# Mutating a minibinder against a bacterial acyltransferase

The target was a bacterial acyltransferase.

Target sequence: MFCKIKKVFFVLIRGAIKQIDAFSPRLYMKLYNVYLKKNGIVLDGAPRYIHPSVKFDGKGYKKTFLGKDVVISRDSLLLNHDYSIACGFRSIGENVEHEAYWLKEIRVGKNTFVGANVSILPGTIIGENCIIGTGAVIKGFIPDDSIVIGNPAKIVGHTQEWAQRKKEEKDYFFE

Starting binder sequence: DEEEEEYFRNMDSFLRRMMRQGNFTESRSSRSRGAFSEAELERLFRRMRRELRQLYRRSPTGIISADDFERVLRKYGFRLN

Predicted starting complex, target first:
């Protein structure tokens, strides 16, 4: 009984925290980082910004590792578990009483930018200083300093080299 | 090739960070001294890297799959927290 009440309470707190983003993203992120850490997400420093629409896997909080200055953009999804193996087992005649599933870690290294509508799948490790393009589906080891796009994901560039070119081109704005 | 070398240079950086954070497997029972010497650790690291390069070269996307990466790490005694 109290476990269900506690769960509802934390869901309501999460919802209230997420509403703060409309008024003060800094305060929102400060509070949301506290919420995420209390619920078991392993933080190495503080993420810089996680859009309120980002979904974490409820079974995977303790298996999710986020570094300092990580940015995760809207509609992105971090999945620690996968039930597809249960489907596979049924297809070869294995009728088990309980569904088989994977539950794996996800790691996102410091100063990595995750674009909008990215799916990060179970067991994925993303290094430091990476840029993950909008709509990518990531399942694997992404080394530091990688620019990644697509499904299947492909490394198409290197963040520091790209940043140096952009600095010289001067076609950007400051907020 | 140049892309493979960059991939593994950055992977080596990641692995060395993880080793600094302290997830080693003792090679012996709890009653023996299980600490790796620097030379033993380097030999282990080289063997692990060779296996990961084979996986990289067979990868159709140039990215080692999450399952293969985790399997190789476990084989060589690394635990990720």
């Amino acid at each position: 009984m109290f476990c269900k009440i506690k769960k509802v309470f934390f869901v309501l707190i999460r919802g209230a925290i997420k509403q703060i983003d409309a008024f003060s993203p800094r305060l929102y992120m400060k509070l949301y980082n506290v919420y995420l850490k209390k619920n078991g997400i392993v933080l190495d420093g503080a993420p810089r910004y996680i859009h309120p629409s980002v979904k974490f896997d409820g079974k995977g909080y303790k298996k999710t590792f986020l570094g300092k200055d990580v940015v995760i953009s809207r509609d992105s999804l971090l999945l620690n578990h996968d039930y597809s193996i249960a489907c596979g087992f049924r297809s070869i005649g294995e009728n088990v009483e309980h569904e088989a599933y994977w539950l794996k870690e996800i790691r996102v290294g410091k100063n990595t930018f995750v674009g909008a509508n990215v799916s990060i799948l179970p067991g994925t490790i993303i290094g430091e200083n990476c840029i993950i393009g909008t709509g990518a589906v990531i399942k694997g080891f992404i080394p530091d300093d990688s620019i990644v796009i697509g499904n299947p994901a492909k490394i198409v560039g290197h963040t520091q080299e790209w940043a140096q070119r952009k600095k010289e081109e001067k076609d950007y704005f400051f907020e | 090739d140049e892309e493979e070398e960059e991939y593994f240079r950055n992977m080596d950086s990641f692995l060395r960070r993880m080793m600094r954070q302290g997830n080693f497997t003792e090679s012996r029972s709890s009653r023996s001294r299980g600490a790796f010497s620097e030379a033993e650790l380097e030999r282990l690291f080289r063997r692990m890297r060779r296996e990961l390069r084979q996986l990289y070269r067979r990868s159709p996307t140039g990215i080692i799959s999450a399952d293969d990466f985790e399997r190789v790490l476990r084989k060589y005694g690394f635990r990720l927290n």

All structures here were computed, and every statement about binding rests on an assessment of those predicted interfaces rather than on measurement.

## Y7W, I63W and N81F

The first mutant combined Y7W, I63W and N81F and was predicted to diminish binding sharply. The starting design remained the reference, the best design so far, on which each new mutant was built.

In that design, binder Y7 hydrogen-bonded to the backbone of target F141 and packed against F141, P143 and I155. The binder's loop residue I63 nestled among target G140, I142, A153, K154 and I155. The mutant could not be placed reliably on the target. Tryptophan may have been too bulky at either site, though the three mutations cannot be separated.

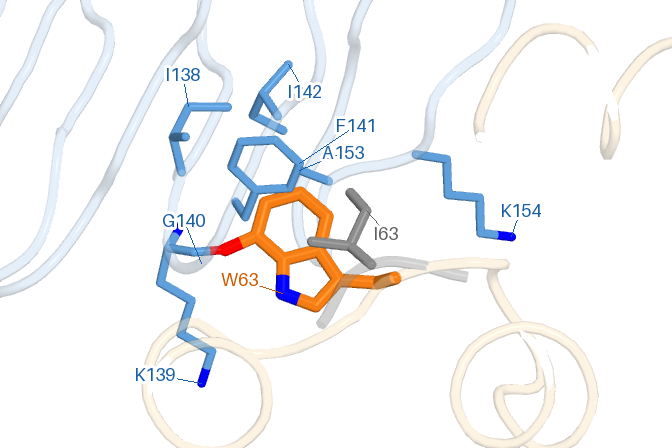
Binder I63W near target G140, I142 and A153, with the old side chain in gray, the new one in orange and target residues in blue. Only one of the repeated predictions is pictured each time, with dashes for its possible hydrogen bonds; the description keeps to bonds found in a majority of the models.

## F69A and L80M

Predicted affinity decreased with F69A and L80M, and the pair was dropped. Binder F69, in helix 3, had rested against target I125 and F141, whereas L80 only grazed the target. No dependable complex emerged. Alanine strips away the ring that covered those hydrophobic residues, making F69A the likelier cause.

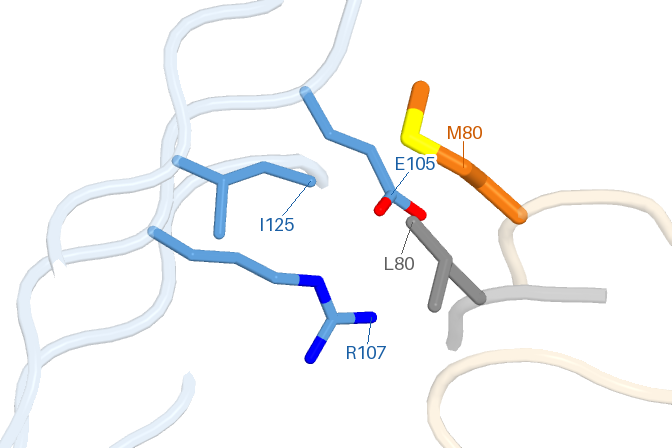
Binder L80M beside target E105, R107 and I125.

## I64V and F69Y

Together, I64V and F69Y left predicted affinity about level and were not kept. Binder V64 preserved the backbone-to-backbone hydrogen bond with target F141, which needs no particular side chain. Binder Y69 still packed on target I125 and F141, also touched G140, and hydrogen-bonded to the G123 backbone. Elsewhere, binder R17 lost its salt bridges. The site appeared to accept either aromatic ring.

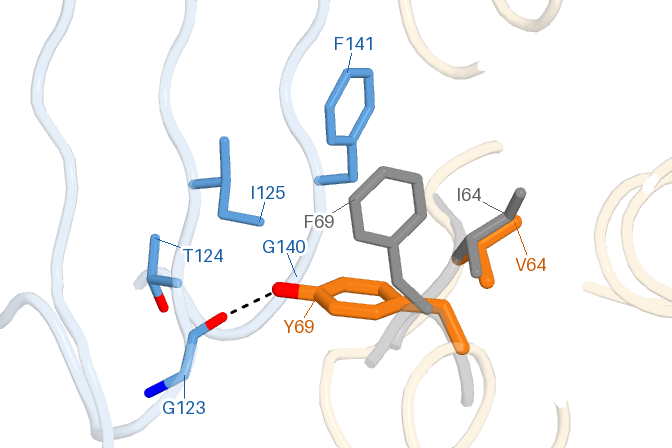
Binder F69Y and I64V with target G123, I125, G140 and F141.

## Y7I, R17I and I64L

Combining Y7I, R17I and I64L caused a steep fall in predicted affinity, so the reference stood. The mutant's position on the target was uncertain. Isoleucine at binder position 7 has neither tyrosine's ring nor its hydroxyl, and at position 17 it cannot form arginine's salt bridges with target E128 and D144. Either loss could have contributed, as could the reshaped loop side chain at 64.

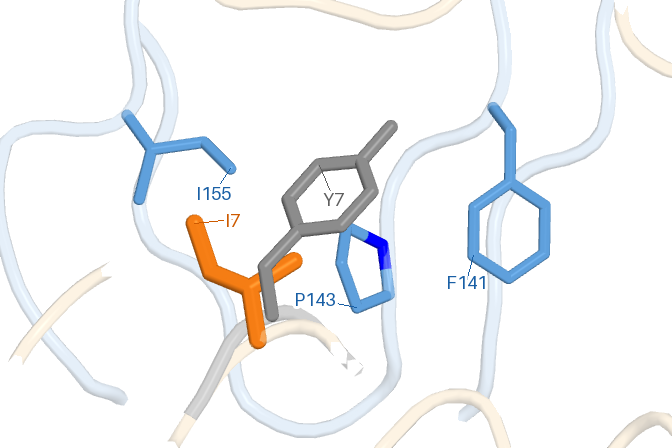
Binder Y7I near target F141, P143 and I155, with the mutant laid onto the earlier design's pose.

## R17D

On its own, R17D made little difference to predicted binding and was set aside. Binder D17 had no persistent contact with the target, so the salt bridges to target E128 and D144 were gone. Even reversing the charge was tolerated, perhaps because exposed salt bridges gain little over contact with water. In hindsight, losing this arginine probably did not explain the previous mutant's decline.

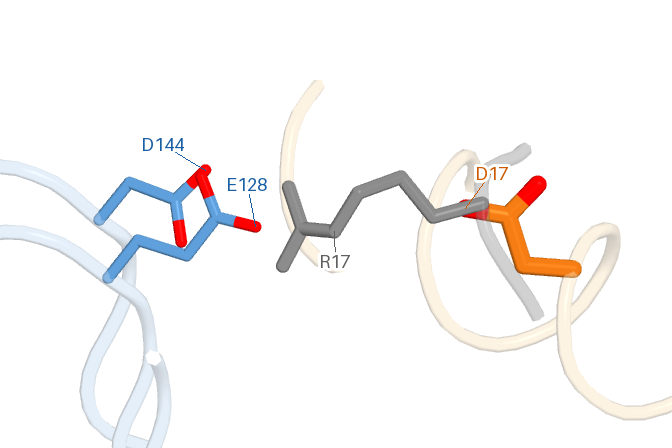
Binder R17D opposite target E128 and D144.

## F14L and R17K

The F14L and R17K pair was predicted to diminish binding and went no further. Binder F14, in helix 1, had packed against target I125 and F141, and the mutant yielded no trustworthy arrangement. Because position 17 had tolerated a far harsher change, suspicion fell on F14L. Leucine is hydrophobic but lacks the broad, flat face of phenylalanine.

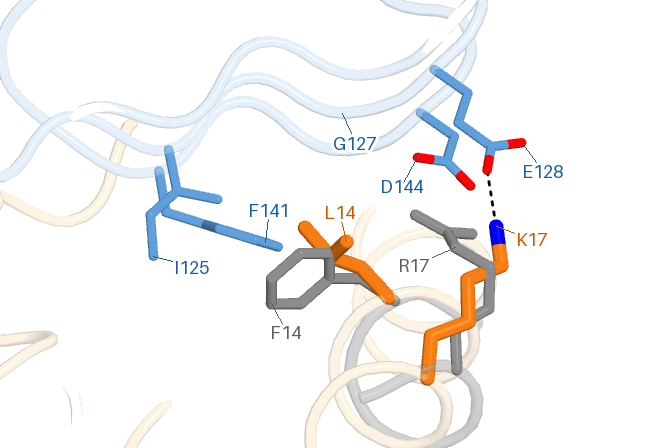
Binder F14L and R17K near target I125, E128, F141 and D144.

## A66N

With A66N alone, predicted affinity decreased, and alanine stayed. The methyl group of binder A66, in helix 3, had fitted against target G123 and K139. With asparagine, the complex could not be modelled with confidence. A side chain this close to the target's backbone plausibly had little room to grow.

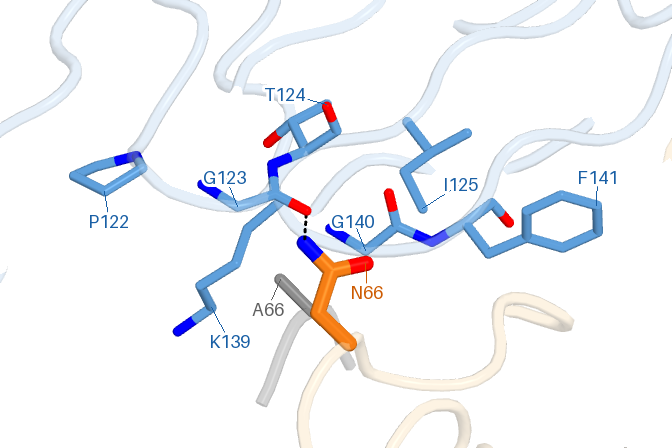
Binder A66N near target G123, K139 and G140.

## N10A, A66Q and L80M

The mutant carrying N10A, A66Q and L80M was predicted to diminish binding greatly and was discarded. How it would sit on the target was unresolved. Binder N10 had packed on target P143 and D144 and hydrogen-bonded to the D144 backbone, a bond that alanine's side chain cannot make. Glutamine at binder position 66 fitted the idea of crowding, but none of the mutations was isolated here.

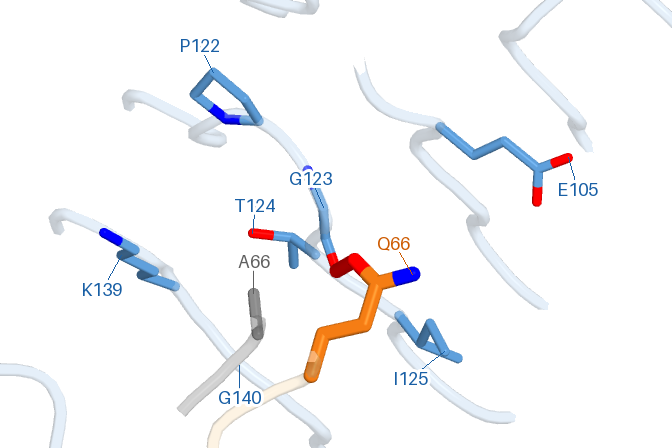
Binder A66Q near target G123, T124, K139 and G140.

## I63L, I64T and L80A

Predicted affinity dropped heavily with I63L, I64T and L80A, none of which was retained. No clear binding geometry was found. Leucine branches farther from the backbone than isoleucine and may have fitted poorly where binder I63 met target G140, I142 and I155. Threonine also made the neighboring binder position more polar, which might have unsettled the loop that paired with target F141.

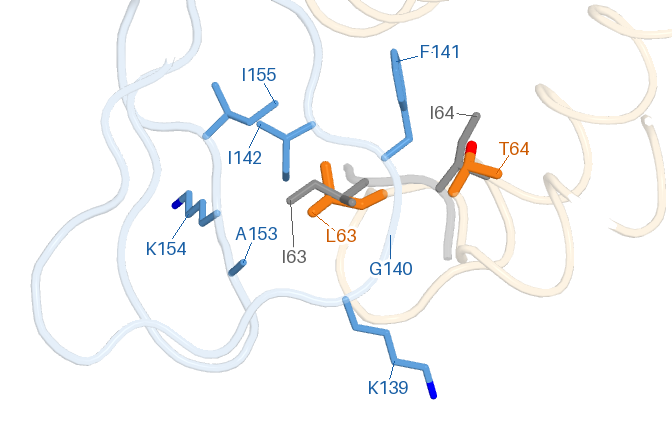
Binder I63L and I64T alongside target G140, F141, I142 and I155.

## E6Q

The single mutation E6Q was predicted to boost binding, and this mutant became the reference. Binder E6, in helix 1, had packed on target H158 while lying near the negatively charged D145. Glutamine kept the packing and removed the charge, which probably relieved repulsion.

Farther along the helix, binder S13 and the backbone of F14 gained hydrogen bonds to target D144, and F14 reached G127. The improvement came even though binder Y7 lost its hold on target F141.

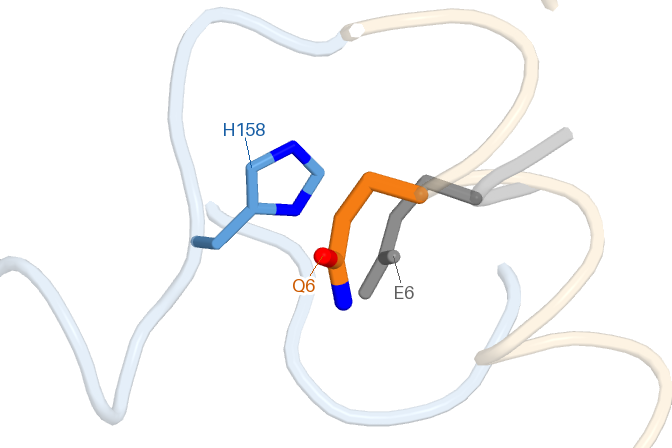
Binder E6Q next to target H158.

## N10D and I63H

Adding N10D and I63H brought a large decrease in predicted affinity, leaving the E6Q reference in place. The prediction did not settle on a credible complex. Aspartate at binder position 10 would put a negative charge beside target D144, the kind of pairing E6Q had just removed. Histidine at 63 would bring a polar ring against target I142 and I155. Either could have been costly.

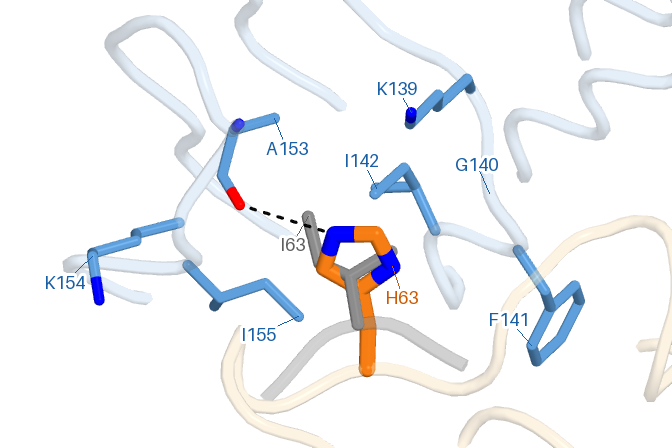
Binder I63H among target G140, I142, A153 and I155.

## E3D, N10Q and D67E

Predicted affinity fell markedly for E3D, N10Q and D67E, and all were rejected. Binder D3 kept a hydrogen bond to target H158. Binder Q10 still packed on target P143 and D144 but lost the bond to the D144 backbone, while binder E67 exchanged a salt bridge with target K104 for packing on W102.

The bonds from binder S13 and F14 to target D144 also vanished, although binder Y7 recovered its contacts with target F141. The longer side chain at 10 may have nudged helix 1 away from D144.

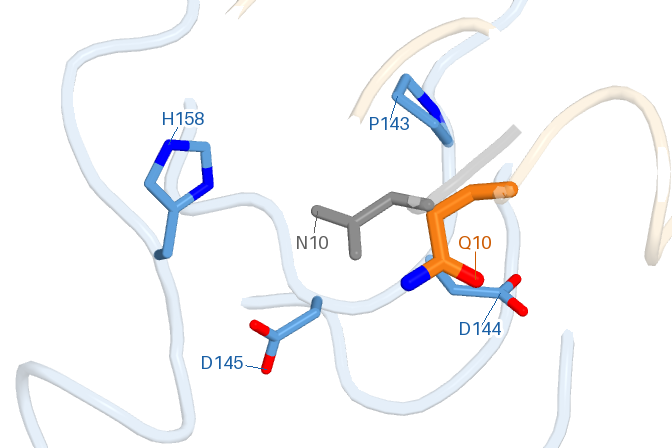
Binder N10Q near target P143, D144 and D145.

## Q21N, S65A and N81Q

Predicted affinity increased with Q21N, S65A and N81Q, and all three joined the reference. Binder position 21 made no lasting target contact in either form, position 65 only brushed the target, and Q81 kept the backbone hydrogen bond to target R107.

Nearby, binder T61 gained packing on target A153 and binder A66 on target K139, while binder D67 lost its salt bridge. These small shifts did not clearly explain the gain.

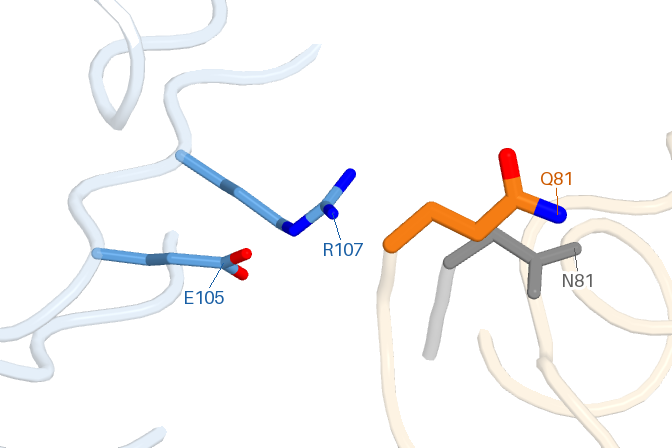
Binder N81Q beside target E105 and R107.

## N10G and F24E

Introducing N10G and F24E was predicted to boost binding, and both were carried forward. Binder G10 gave up the hydrogen bond to the target's D144 backbone and made only glancing contact. Position 24 did not engage the target before or after.

Binder Y7 regained its hydrogen bond and packing with target F141, and binder D67 its salt bridge with target K104, though binder E3 and T61 lost contacts. Removing the side chain at 10 may have let helix 1 settle differently, but an indirect effect of F24E was also possible.

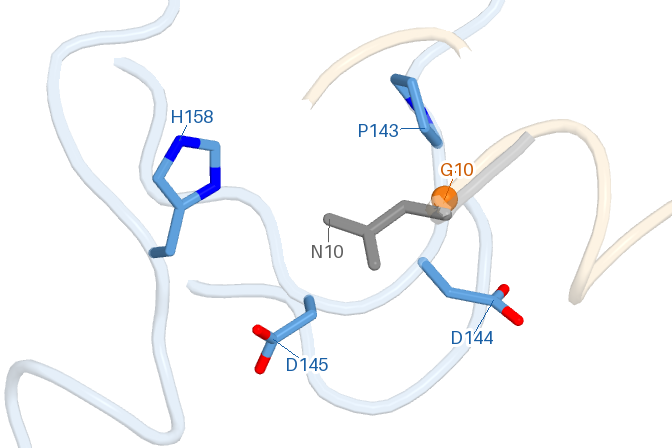
Binder N10G near target P143 and D144.

## S37N

Predicted binding was essentially unchanged by S37N, which was not adopted. Neither serine nor asparagine at this binder loop position made sustained contact with the target. Binder I63 and A66 picked up packing and D67 lost its salt bridge, with no evident net effect.

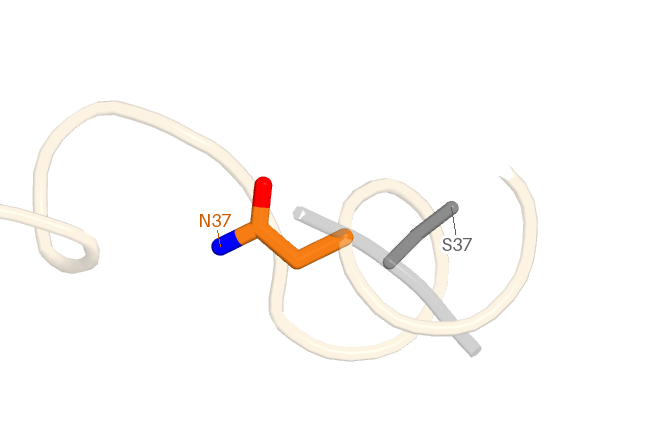
Binder S37N, with no target residue close enough to be drawn.

## A66S, E70L and L73I

The helix 3 mutations A66S, E70L and L73I were predicted to boost binding and entered the reference. Binder S66 hydrogen-bonded to the backbones of target G123 and G140, where alanine had only packed. Serine was presumably small enough to fit where asparagine and glutamine may not have been.

Binder L70 traded glutamate's salt bridge with target K104 for hydrophobic packing on I125, and position 73 stayed out of steady contact. Binder L80 also packed on target I125, and binder R9 formed a salt bridge with target E161, while binder Y7 and T61 lost some packing. The credit belonged to the set as a whole.

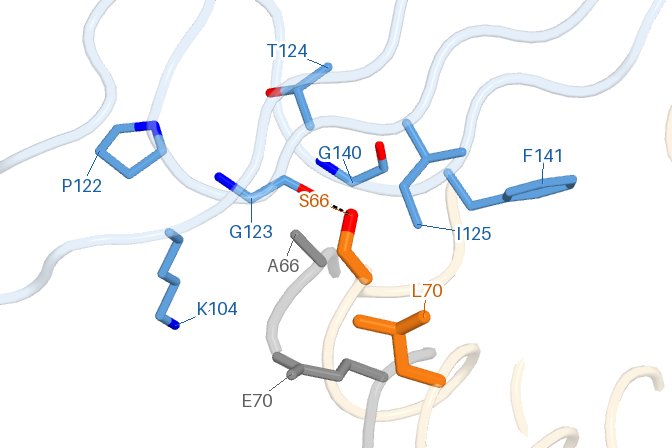
Binder A66S and E70L with target K104, G123, I125 and G140.

## The final design and what the target wants

This last mutant was the best overall, with a confidently modelled interface and far higher predicted affinity than the start. It carried E6Q, N10G, Q21N, F24E, S65A, A66S, E70L, L73I and N81Q.

Final binder sequence: DEEEEQYFRGMDSFLRRMMRNGNETESRSSRSRGAFSEAELERLFRRMRRELRQLYRRSPTGIIASDDFLRVIRKYGFRLQ

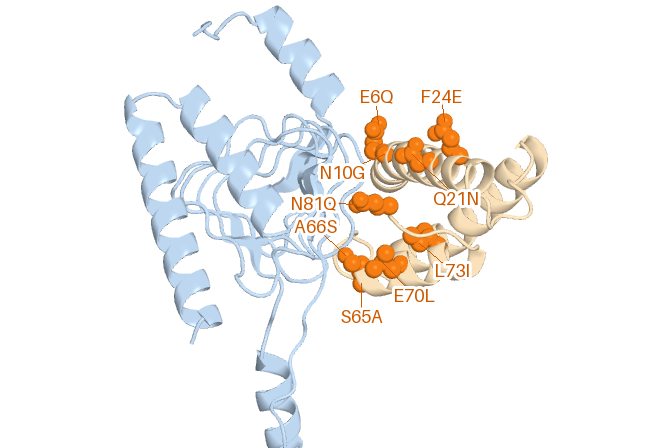
The final complex, with the target in pale blue, the binder in pale orange and side chains that differ from the start as orange spheres.

The predictions favored hydrophobic cover over target I125 and F141, supplied by binder M11, F14, L70, L80 and an aromatic ring at 69. They also favored keeping binder Y7 against target P143 and I155, I63 against target I142, and the backbone of position 64 paired with target F141. Every replacement of Y7 or I63 accompanied a large predicted loss, though always with other mutations.

Around that core, the favored binder had neutral glutamine at 6, glycine at 10, serine at 13 bonding to target D144, and a small side chain at 66, with serine able to reach the target's backbone. The salt bridges from binder R17 appeared dispensable. The predictions argued against negative charge close to target D145, amide side chains at 66 and, less directly, giving up the rings at 14 and 69.